# Two Helices on a SinR-like Protein: Questions at the Interface

Target, a SinR-like protein from Gammaproteobacteria (possibly one domain of it): MKVYQISFDLRQQRSYQALFKLLQSYANWARPLESCWVIVTNKSTGEVRDDLAKVVDADDGLLVARLWGEAAWQKLNGDAANHMTDWLKQYLNQPV

Starting binder, a 67-residue minibinder: SEERRLERTLRVLERIEARLNREMAALLAEGDPDENRLLDDVRDDQAAVMNKQYQVRRRLRRVRAAQ

Modelled complex:
């Protein structure tokens, strides 16, 4: 299983419901920040990018970056009960 | 004001999102394969709420920038 950070700039006044539906279709996912998703999949970086490109406009920005074990974070969405931190720790380690 | 109305709308959407997240968690905890249609329905509602949040936040940024 591979862990990806997904970031995008949505630049059009339109519905992006198909984008959010696709992001939720991955077997595991979280949205730690308003502009940031983390997904878990066996798909390659290019396959994930190509799938997401189909549900955004040509002028929208899209970044797919694989995460490799280490990450640091603070003050994430839904973090009042450490739920997001607990989810991220299943896949990532914060260094000291 | 339009800003205050949009802020109230966003708070309503946050409450709906929280309810949908609890519904999803309950359905997943049951683990019943016959619940697949209900899972799909809740996921559709989640995506619709996320899209409405995006539209409201986009409008709110424009309203604030015009002040």
């Amino acid at each position: 299983m591979k862990v990806y950070q997904i970031s995008f700039d949505l630049r059009q006044q339109r519905s992006y419901q198909a984008l959010f539906k696709l992001l939720q279709s991955y077997a595991n996912w979280a949205r730690p920040l308003e502009s940031c998703w983390v997904i878990v999949t066996n798909k390659s970086t290019g396959e994930v990018r190509d799938d997401l490109a189909k549900v955004v406009d040509a002028d929208d920005g899209l970044l797919v970056a694989r995460l490799w074990g280490e990450a640091a974070w603070q003050k994430l969405n839904g973090d009042a009960a450490n739920h997001m931190t607990d989810w991220l720790k299943q896949y990532l380690n914060q260094p000291v | 004001s339009e800003e205050r109305r949009l802020e109230r709308t966003l708070r309503v959407l946050e409450r709906i999102e929280a309810r949908l997240n609890r519904e999803m968690a309950a359905l997943l905890a049951e683990g019943d394969p016959d619940e697949n249609r209900l899972l799909d329905d809740v996921r559709d509602d989640q995506a619709a709420v996320m899209n409405k949040q995006y539209q409201v936040r986009r409008r709110l940024r424009r309203v604030r920038a015009a002040q």

The target's site combines a helix carrying Gln17, Phe20, Lys21 and Gln24, strand residues Asn28, Trp29 and Trp37, and loops holding Leu10 to Tyr16, Arg31 and Glu34. It therefore offers an aromatic patch (Phe20, Trp29, Trp37), positive charges at Lys21 and Arg31, and a negative one at Glu34.

The starting binder meets it mainly through its helix 2. There Met50 lies against the aromatic patch, and Ala47 sits on Phe20 and Lys21. Asp44 forms a salt bridge with Lys21, and Arg57 forms one with Glu34. Asn51, Tyr54 and Gln55 hydrogen-bond to the loop from Leu10 to Tyr16.

Every structure and every ranking here is computed; nobody has measured whether these proteins bind. Each mutant is compared with the working design, meaning the best one so far.

## 1. Y54H and R62Y

Q: Tyr54 and Arg62 both sit on the binder's helix 2. What happens if Tyr54 becomes histidine and Arg62 becomes tyrosine?

A: The mutant ranks worse, and the starting binder remains the working design. Tyr54 had hydrogen-bonded to the backbone of the target's Leu10 and Gln12 and rested on Leu10, Tyr16 and Phe20, while Arg62 had only a slight contact with Gln13. The mutant's modelled pose is too uncertain to show what replaces these. Histidine's smaller, more polar ring may fill the Tyr54 site less well, but the two mutations are not separated.

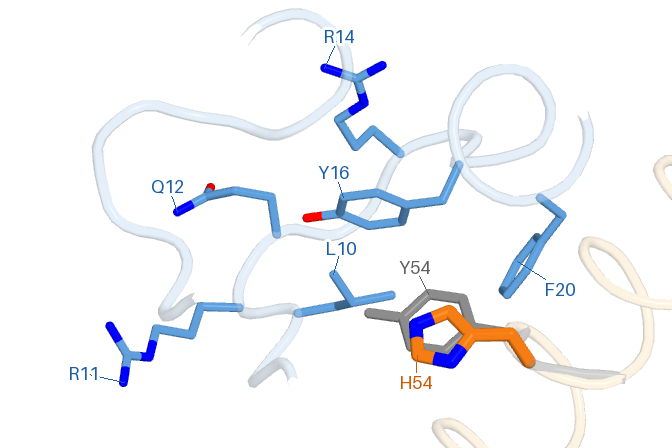
Y54H laid onto the earlier design's pose, with the old side chain gray, the new one orange, and target residues Leu10, Arg11, Gln12, Arg14, Tyr16 and Phe20 blue. Here and below, any dashes link polar atoms that lie close in one sampled model; a bond that most other predictions lack is treated as absent in the text.

## 2. N51Y

Q: Asn51 faces the target from the middle of helix 2. Can a tyrosine take its place?

A: Predicted binding is weaker, so the mutation is dropped. Asn51 had hydrogen-bonded to Ser15 and to the backbone of Tyr16, touching Gln17 and Phe20 as well. No reliable pose exists for the mutant, so its contacts can't be read. A likely reason is size: tyrosine is much bulkier than the asparagine that fitted here.

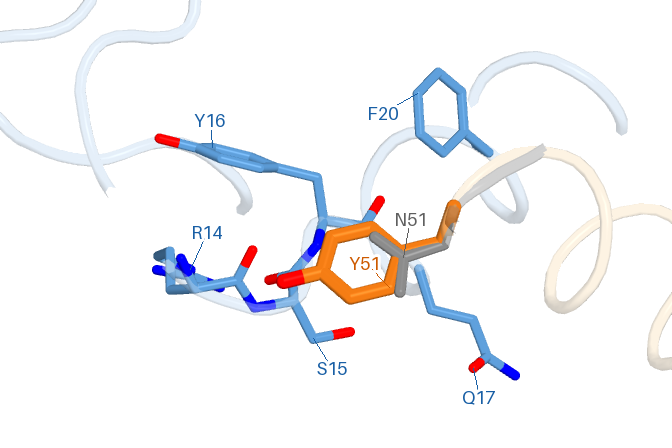
N51Y laid onto the earlier design's pose, with target residues Arg14, Ser15, Tyr16, Gln17 and Phe20.

## 3. Q46Y and N51D

Q: Now two helix 2 positions change together: Gln46 becomes tyrosine and Asn51 becomes aspartate. How does the pair fare?

A: This mutant ranks better and becomes the working design. Gln46 had little contact beyond a light touch on Gln24; Tyr46 lies against Gln24, Trp29 and Trp37 and hydrogen-bonds to Arg31. Asp51 keeps every contact Asn51 had. Elsewhere, the binder's Glu17 gains a salt bridge with Arg31 and Met24 reaches Trp29, while Met50 gives up both tryptophans. The new aromatic contacts probably help, though the pair was tested only as a pair.

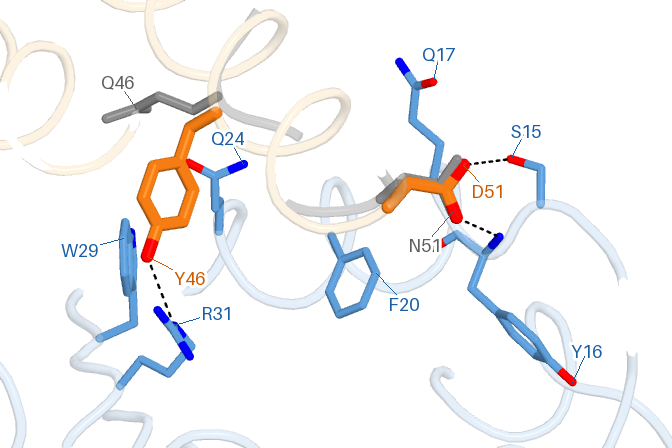
Q46Y and N51D, with target residues Ser15, Tyr16, Gln17, Phe20, Gln24, Trp29 and Arg31.

## 4. M50Q

Q: Met50 lies on helix 2, one turn on from Tyr46. What if it becomes glutamine, similar in length but polar?

A: The mutant is predicted to bind far more weakly, and Met50 stays. The contact list alone would not warn of this: Met50 touched Phe20 and Arg31, and Gln50 touches both plus Trp37, although Tyr46 loses its own contact with Trp37. The likelier problem is polarity, since an amide gains little from being set against aromatic rings.

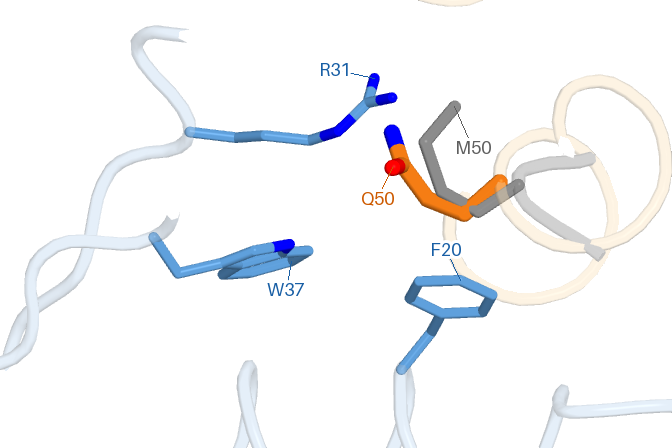
M50Q, with target residues Phe20, Arg31 and Trp37.

## 5. M24R

Q: Met24 is on helix 1, beside the target's Trp29. What does an arginine do there?

A: It ranks better, and Arg24 joins the working design. The listed contact is the same before and after, with each side chain resting on Trp29, so the contacts don't explain the gain. One plausible inference is that arginine's flat, positively charged end suits the face of an aromatic ring.

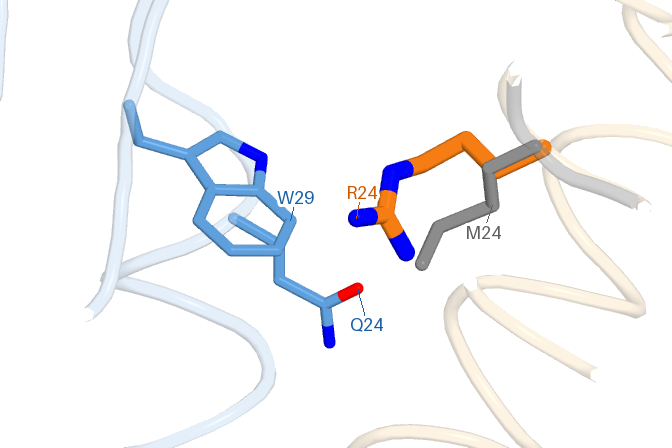
M24R, with target residues Gln24 and Trp29.

## 6. R24I and R57I

Q: Suppose two arginines, Arg24 on helix 1 and Arg57 on helix 2, both become isoleucine. What then?

A: Predicted binding is far weaker, and both arginines are kept. Ile24 loses Trp29 and merely grazes Gln24. Ile57 still touches Glu34 but cannot form the salt bridge that Arg57 made with it. Tyr46 also loses its hydrogen bond to Arg31. Losing a charge pair is a likely part of the cost, but the two mutations can't be ranked against each other.

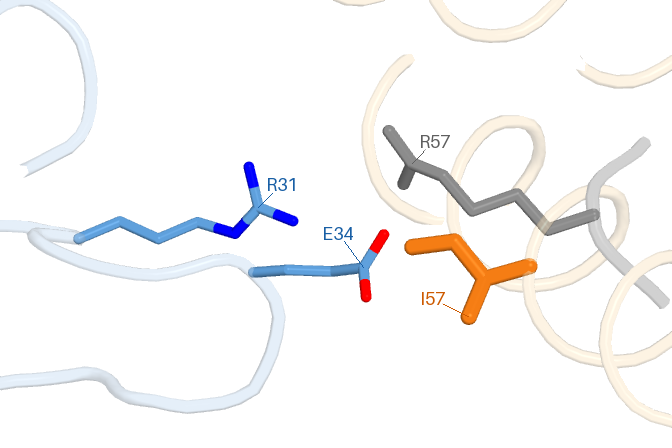
R57I, with target residues Arg31 and Glu34.

## 7. M50Y and R57H

Q: What if Met50 becomes tyrosine while Arg57 becomes histidine, both on helix 2?

A: The mutant ranks worse, so neither mutation is carried forward. Tyr50 actually reaches more of the target than Met50 did, adding Trp29 and Trp37 to Phe20 and Arg31. In exchange, Tyr46 loses Trp37 and its hydrogen bond to Arg31, and His57 touches Glu34 without a salt bridge. Perhaps the new ring competes with Tyr46 for the same patch; the pairing leaves that open.

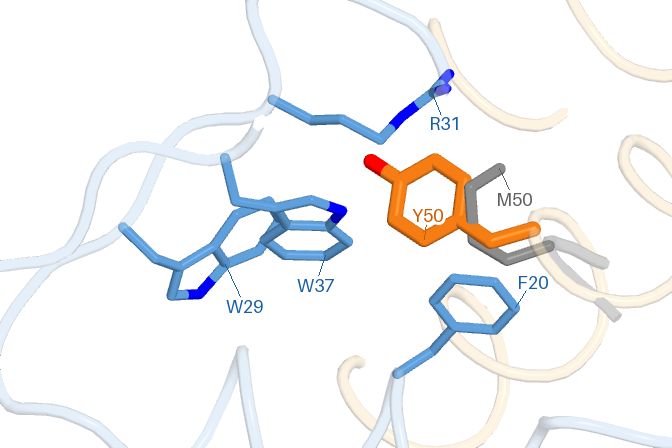
M50Y, with target residues Phe20, Trp29, Arg31 and Trp37.

## 8. D51H

Q: Asp51 is now the residue facing Ser15 from helix 2. Would histidine serve as well?

A: No; the mutant is predicted to bind more weakly, and Asp51 stays. His51 still lies against Ser15, Gln17 and Phe20 and still hydrogen-bonds to the backbone of Tyr16. What disappears is the hydrogen bond to Ser15, which may account for the drop, as little else changes.

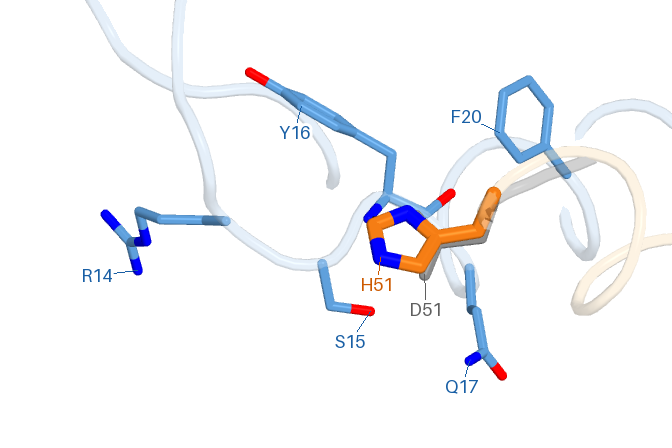
D51H, with target residues Arg14, Ser15, Tyr16, Gln17 and Phe20.

## 9. M50W and Q53Y

Q: Two larger aromatics arrive on helix 2: Met50 becomes tryptophan and Gln53 becomes tyrosine. Is bigger better?

A: The mutant ranks about level with the working design, which is left as it was. Trp50 covers Phe20, Gln24, Trp29 and Trp37, and Tyr53 settles on Glu34. Against that, Tyr46 loses Trp37 and its hydrogen bond to Arg31, and Ala47 loses Phe20. Gains and losses seem to offset one another.

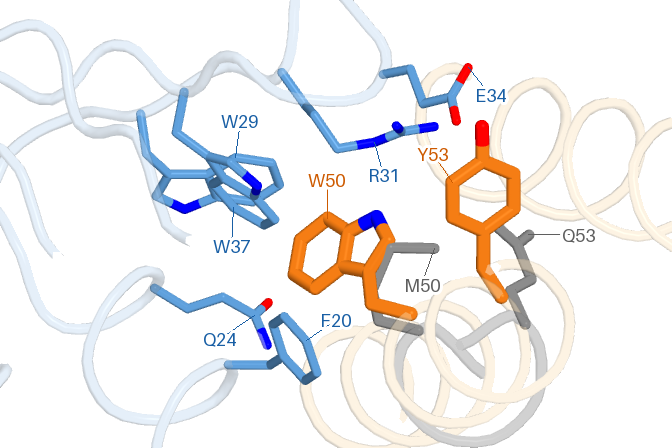
M50W and Q53Y, with target residues Phe20, Gln24, Trp29, Arg31, Glu34 and Trp37.

## 10. R24Q and R57N

Q: The same two arginines as before, 24 and 57, now become glutamine and asparagine. Do polar but uncharged side chains suffice?

A: Predicted binding drops by a wide margin, and the arginines remain. Gln24 holds no lasting contact with the target, while Asn57 touches Glu34 without the salt bridge. A new salt bridge from the binder's Asp40 to Lys21 does not rescue the mutant. Lost charge is again a reasonable suspect, with the shares of the two mutations unknown.

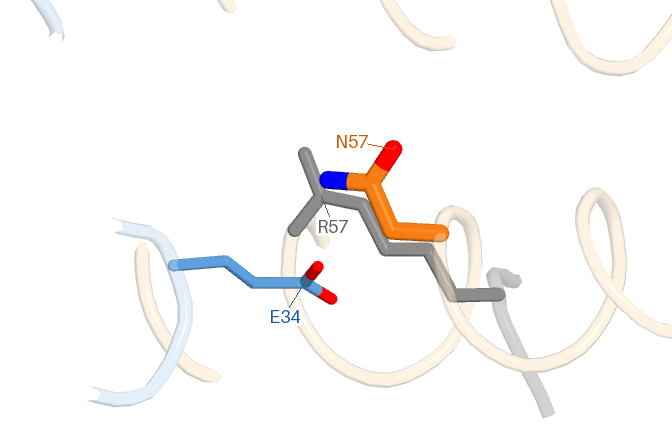
R57N, with target residue Glu34.

## 11. A47M

Q: Ala47 is a small residue on helix 2, close to Phe20 and Lys21. Is there room for methionine?

A: This single mutation ranks far worse, and Ala47 is kept. Met47 retains Lys21 but loses Phe20, and the whole modelled pose shifts. Asp51 then loses its contact with Ser15 and its hydrogen bonds to Ser15 and the Tyr16 backbone. The simplest inference is bulk: the longer side chain seems to push the helix out of place.

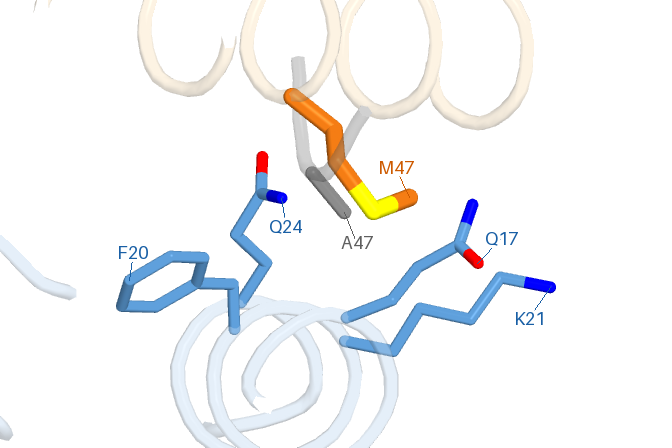
A47M, with target residues Gln17, Phe20, Lys21 and Gln24.

## 12. D51M and R57Y

Q: On helix 2, aspartate 51 becomes methionine and arginine 57 becomes tyrosine. What follows from giving up both charges?

A: The mutant is predicted to bind far more weakly, leaving the working design unchanged. Asp51 had hydrogen bonds to Ser15 and the Tyr16 backbone, and Arg57 a salt bridge with Glu34. The mutant's pose is too unsure to show new contacts. Neither replacement carries a charge, so that salt bridge cannot be remade, but the blame can't be divided.

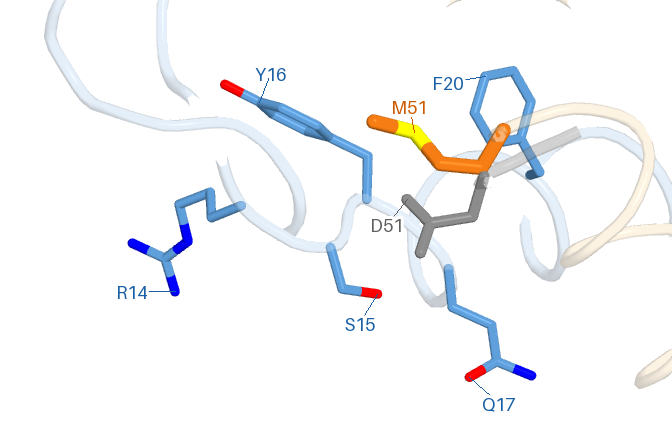
D51M laid near target residues Arg14, Ser15, Tyr16, Gln17 and Phe20.

## 13. R24N and Y46D

Q: Arg24 on helix 1 becomes asparagine, and Tyr46 on helix 2 becomes aspartate. Can small polar groups work beside the tryptophans?

A: The mutant ranks far worse and is set aside. Asn24 finds no stable partner. Asp46 grazes Gln24, whereas Tyr46 had covered Gln24, Trp29 and Trp37 and hydrogen-bonded to Arg31. The salt bridge between Glu17 and Arg31 goes too. Aspartate has no ring or greasy surface to set against tryptophan, which probably contributes.

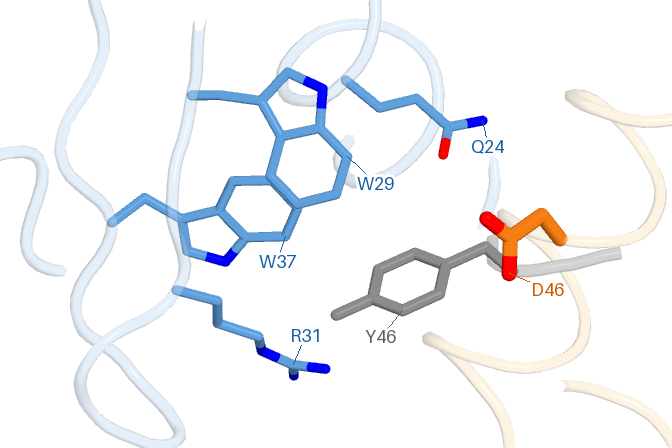
Y46D, with target residues Gln24, Trp29, Arg31 and Trp37.

## 14. M50L

Q: Back to position 50 on helix 2, with a single mutation. Does leucine do the job of methionine?

A: It ranks better, and Leu50 enters the working design. It keeps Phe20 and Arg31 and adds Trp37. Gln50 had touched the same three residues and fared badly, so the contact list can't be the whole story. Leucine's nonpolar character, well matched to aromatic neighbors, is a likely reason.

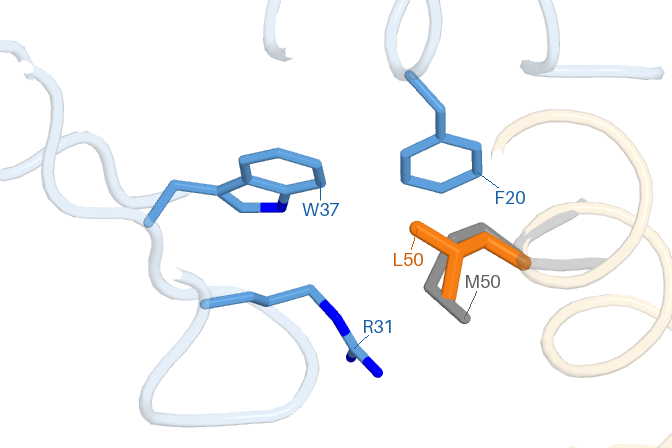
M50L, with target residues Phe20, Arg31 and Trp37.

## 15. R57N

Q: Arg57 has so far changed only alongside other residues. What does asparagine do there alone?

A: Predicted binding is weaker, and Arg57 stays. Asn57 keeps a hydrogen bond to Glu34, but the salt bridge is gone. Since nothing else is mutated, the loss belongs to this position, and the missing positive charge is the natural explanation.

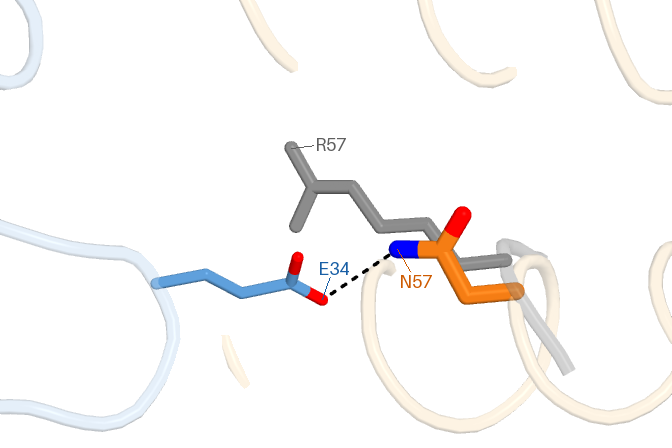
R57N, with target residue Glu34.

## 16. R43F and Q55M

Q: Arg43 near the start of helix 2 becomes phenylalanine, and Gln55 farther along becomes methionine. How does this pair do?

A: It ranks worse, so both original residues remain. Phe43 keeps what Arg43 had: contact with Gln24 and a hydrogen bond from its own backbone. Met55, however, cannot replace Gln55's hydrogen bond to the backbone of Arg14, and Tyr54 loses one to the backbone of Gln12. The lost hydrogen bonds may well matter, though the pair isn't split.

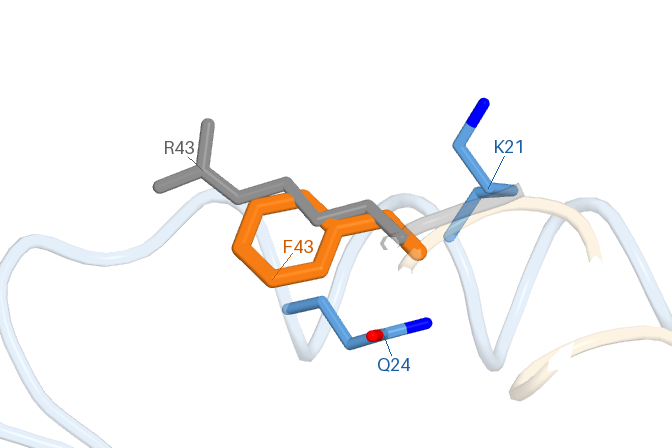
R43F, with target residues Lys21 and Gln24.

## 17. A48S and D51E

Q: Ala48 becomes serine, and Asp51 becomes glutamate, which has the same charge but one more carbon. Is charge enough?

A: Apparently not: the mutant is predicted to bind far more weakly, and the working design holds. Ser48, like Ala48, has only a marginal contact with Gln17. Glu51 keeps its hydrogen bond to the Tyr16 backbone but loses the one to Ser15 and its contact with Gln17. The extra length probably fits poorly, though A48S may contribute.

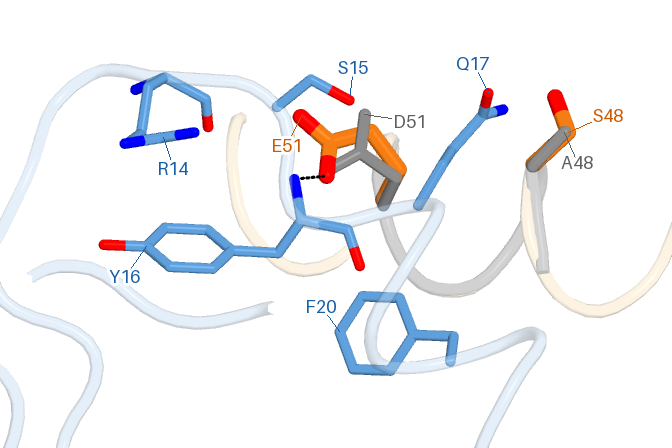
A48S and D51E, with target residues Arg14, Ser15, Tyr16, Gln17 and Phe20.

## 18. R43V and R58Y

Q: Two helix 2 arginines change: Arg43 becomes valine and Arg58 becomes tyrosine. What is the result?

A: Predicted binding is stronger, and both mutations are carried forward. Val43 keeps the contact with Gln24 and the hydrogen bond from its backbone. Tyr58 touches Gln12 as well as Gln13, where Arg58 had touched only Gln13. That wider contact may help, but the credit can't be assigned to either mutation.

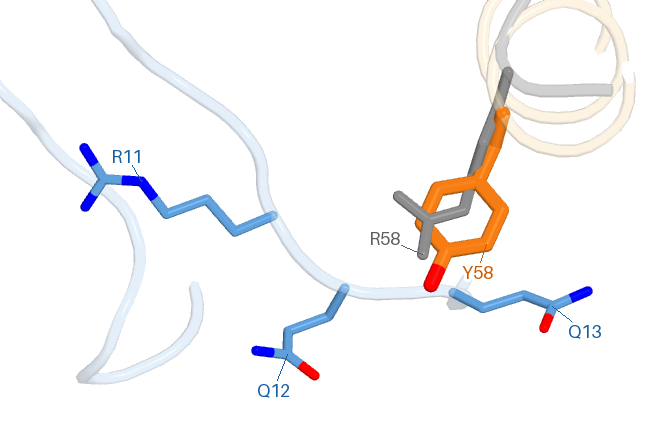
R58Y, with target residues Arg11, Gln12 and Gln13.

## The design that results

The last working design is the best overall, and it ranks far better than the start. It carries M24R, R43V, Q46Y, M50L, N51D and R58Y: SEERRLERTLRVLERIEARLNRERAALLAEGDPDENRLLDDVVDDYAAVLDKQYQVRYRLRRVRAAQ

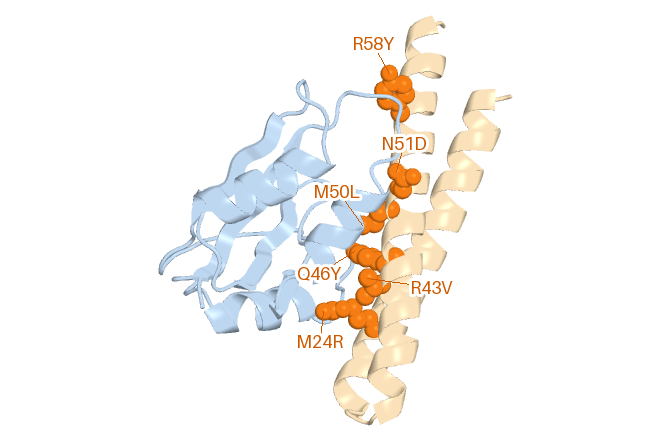
The whole final complex, target pale blue and binder pale orange, with the side chains that differ from the start as orange spheres.

## What this target wants from a binder

The predictions favor a nonpolar side chain at position 50, against Phe20 and Trp37. Leucine beats methionine there and glutamine is poor, while the larger aromatics, tried only in pairs, bring no gain. Tyr46 appears to suit the tryptophans, though it arrived together with N51D. Position 47 should stay small, since methionine shifts the pose.

Position 51 favors a short side chain that hydrogen-bonds to Ser15 and the Tyr16 backbone. Aspartate is the best found; histidine falls short, and glutamate did badly in a pair. Arg57 is worth keeping for its salt bridge with Glu34: asparagine alone weakens the prediction, and every pair that replaced this arginine also ranked worse. Arg24 beside Trp29 improves on methionine, while its other replacements were tested only in company.

Tyr54 and Gln55 hydrogen-bond to the loop backbone, and the pairs that changed them ranked worse, so they are best left alone. Val43 and Tyr58 are favored together, not proven separately. The salt bridges from Glu17 to Arg31 and from Asp44 to Lys21 fit the charges well, but neither binder residue was ever mutated. Above all, avoid polar groups against the aromatic patch, bulk at position 47, and the loss of Arg57's charge.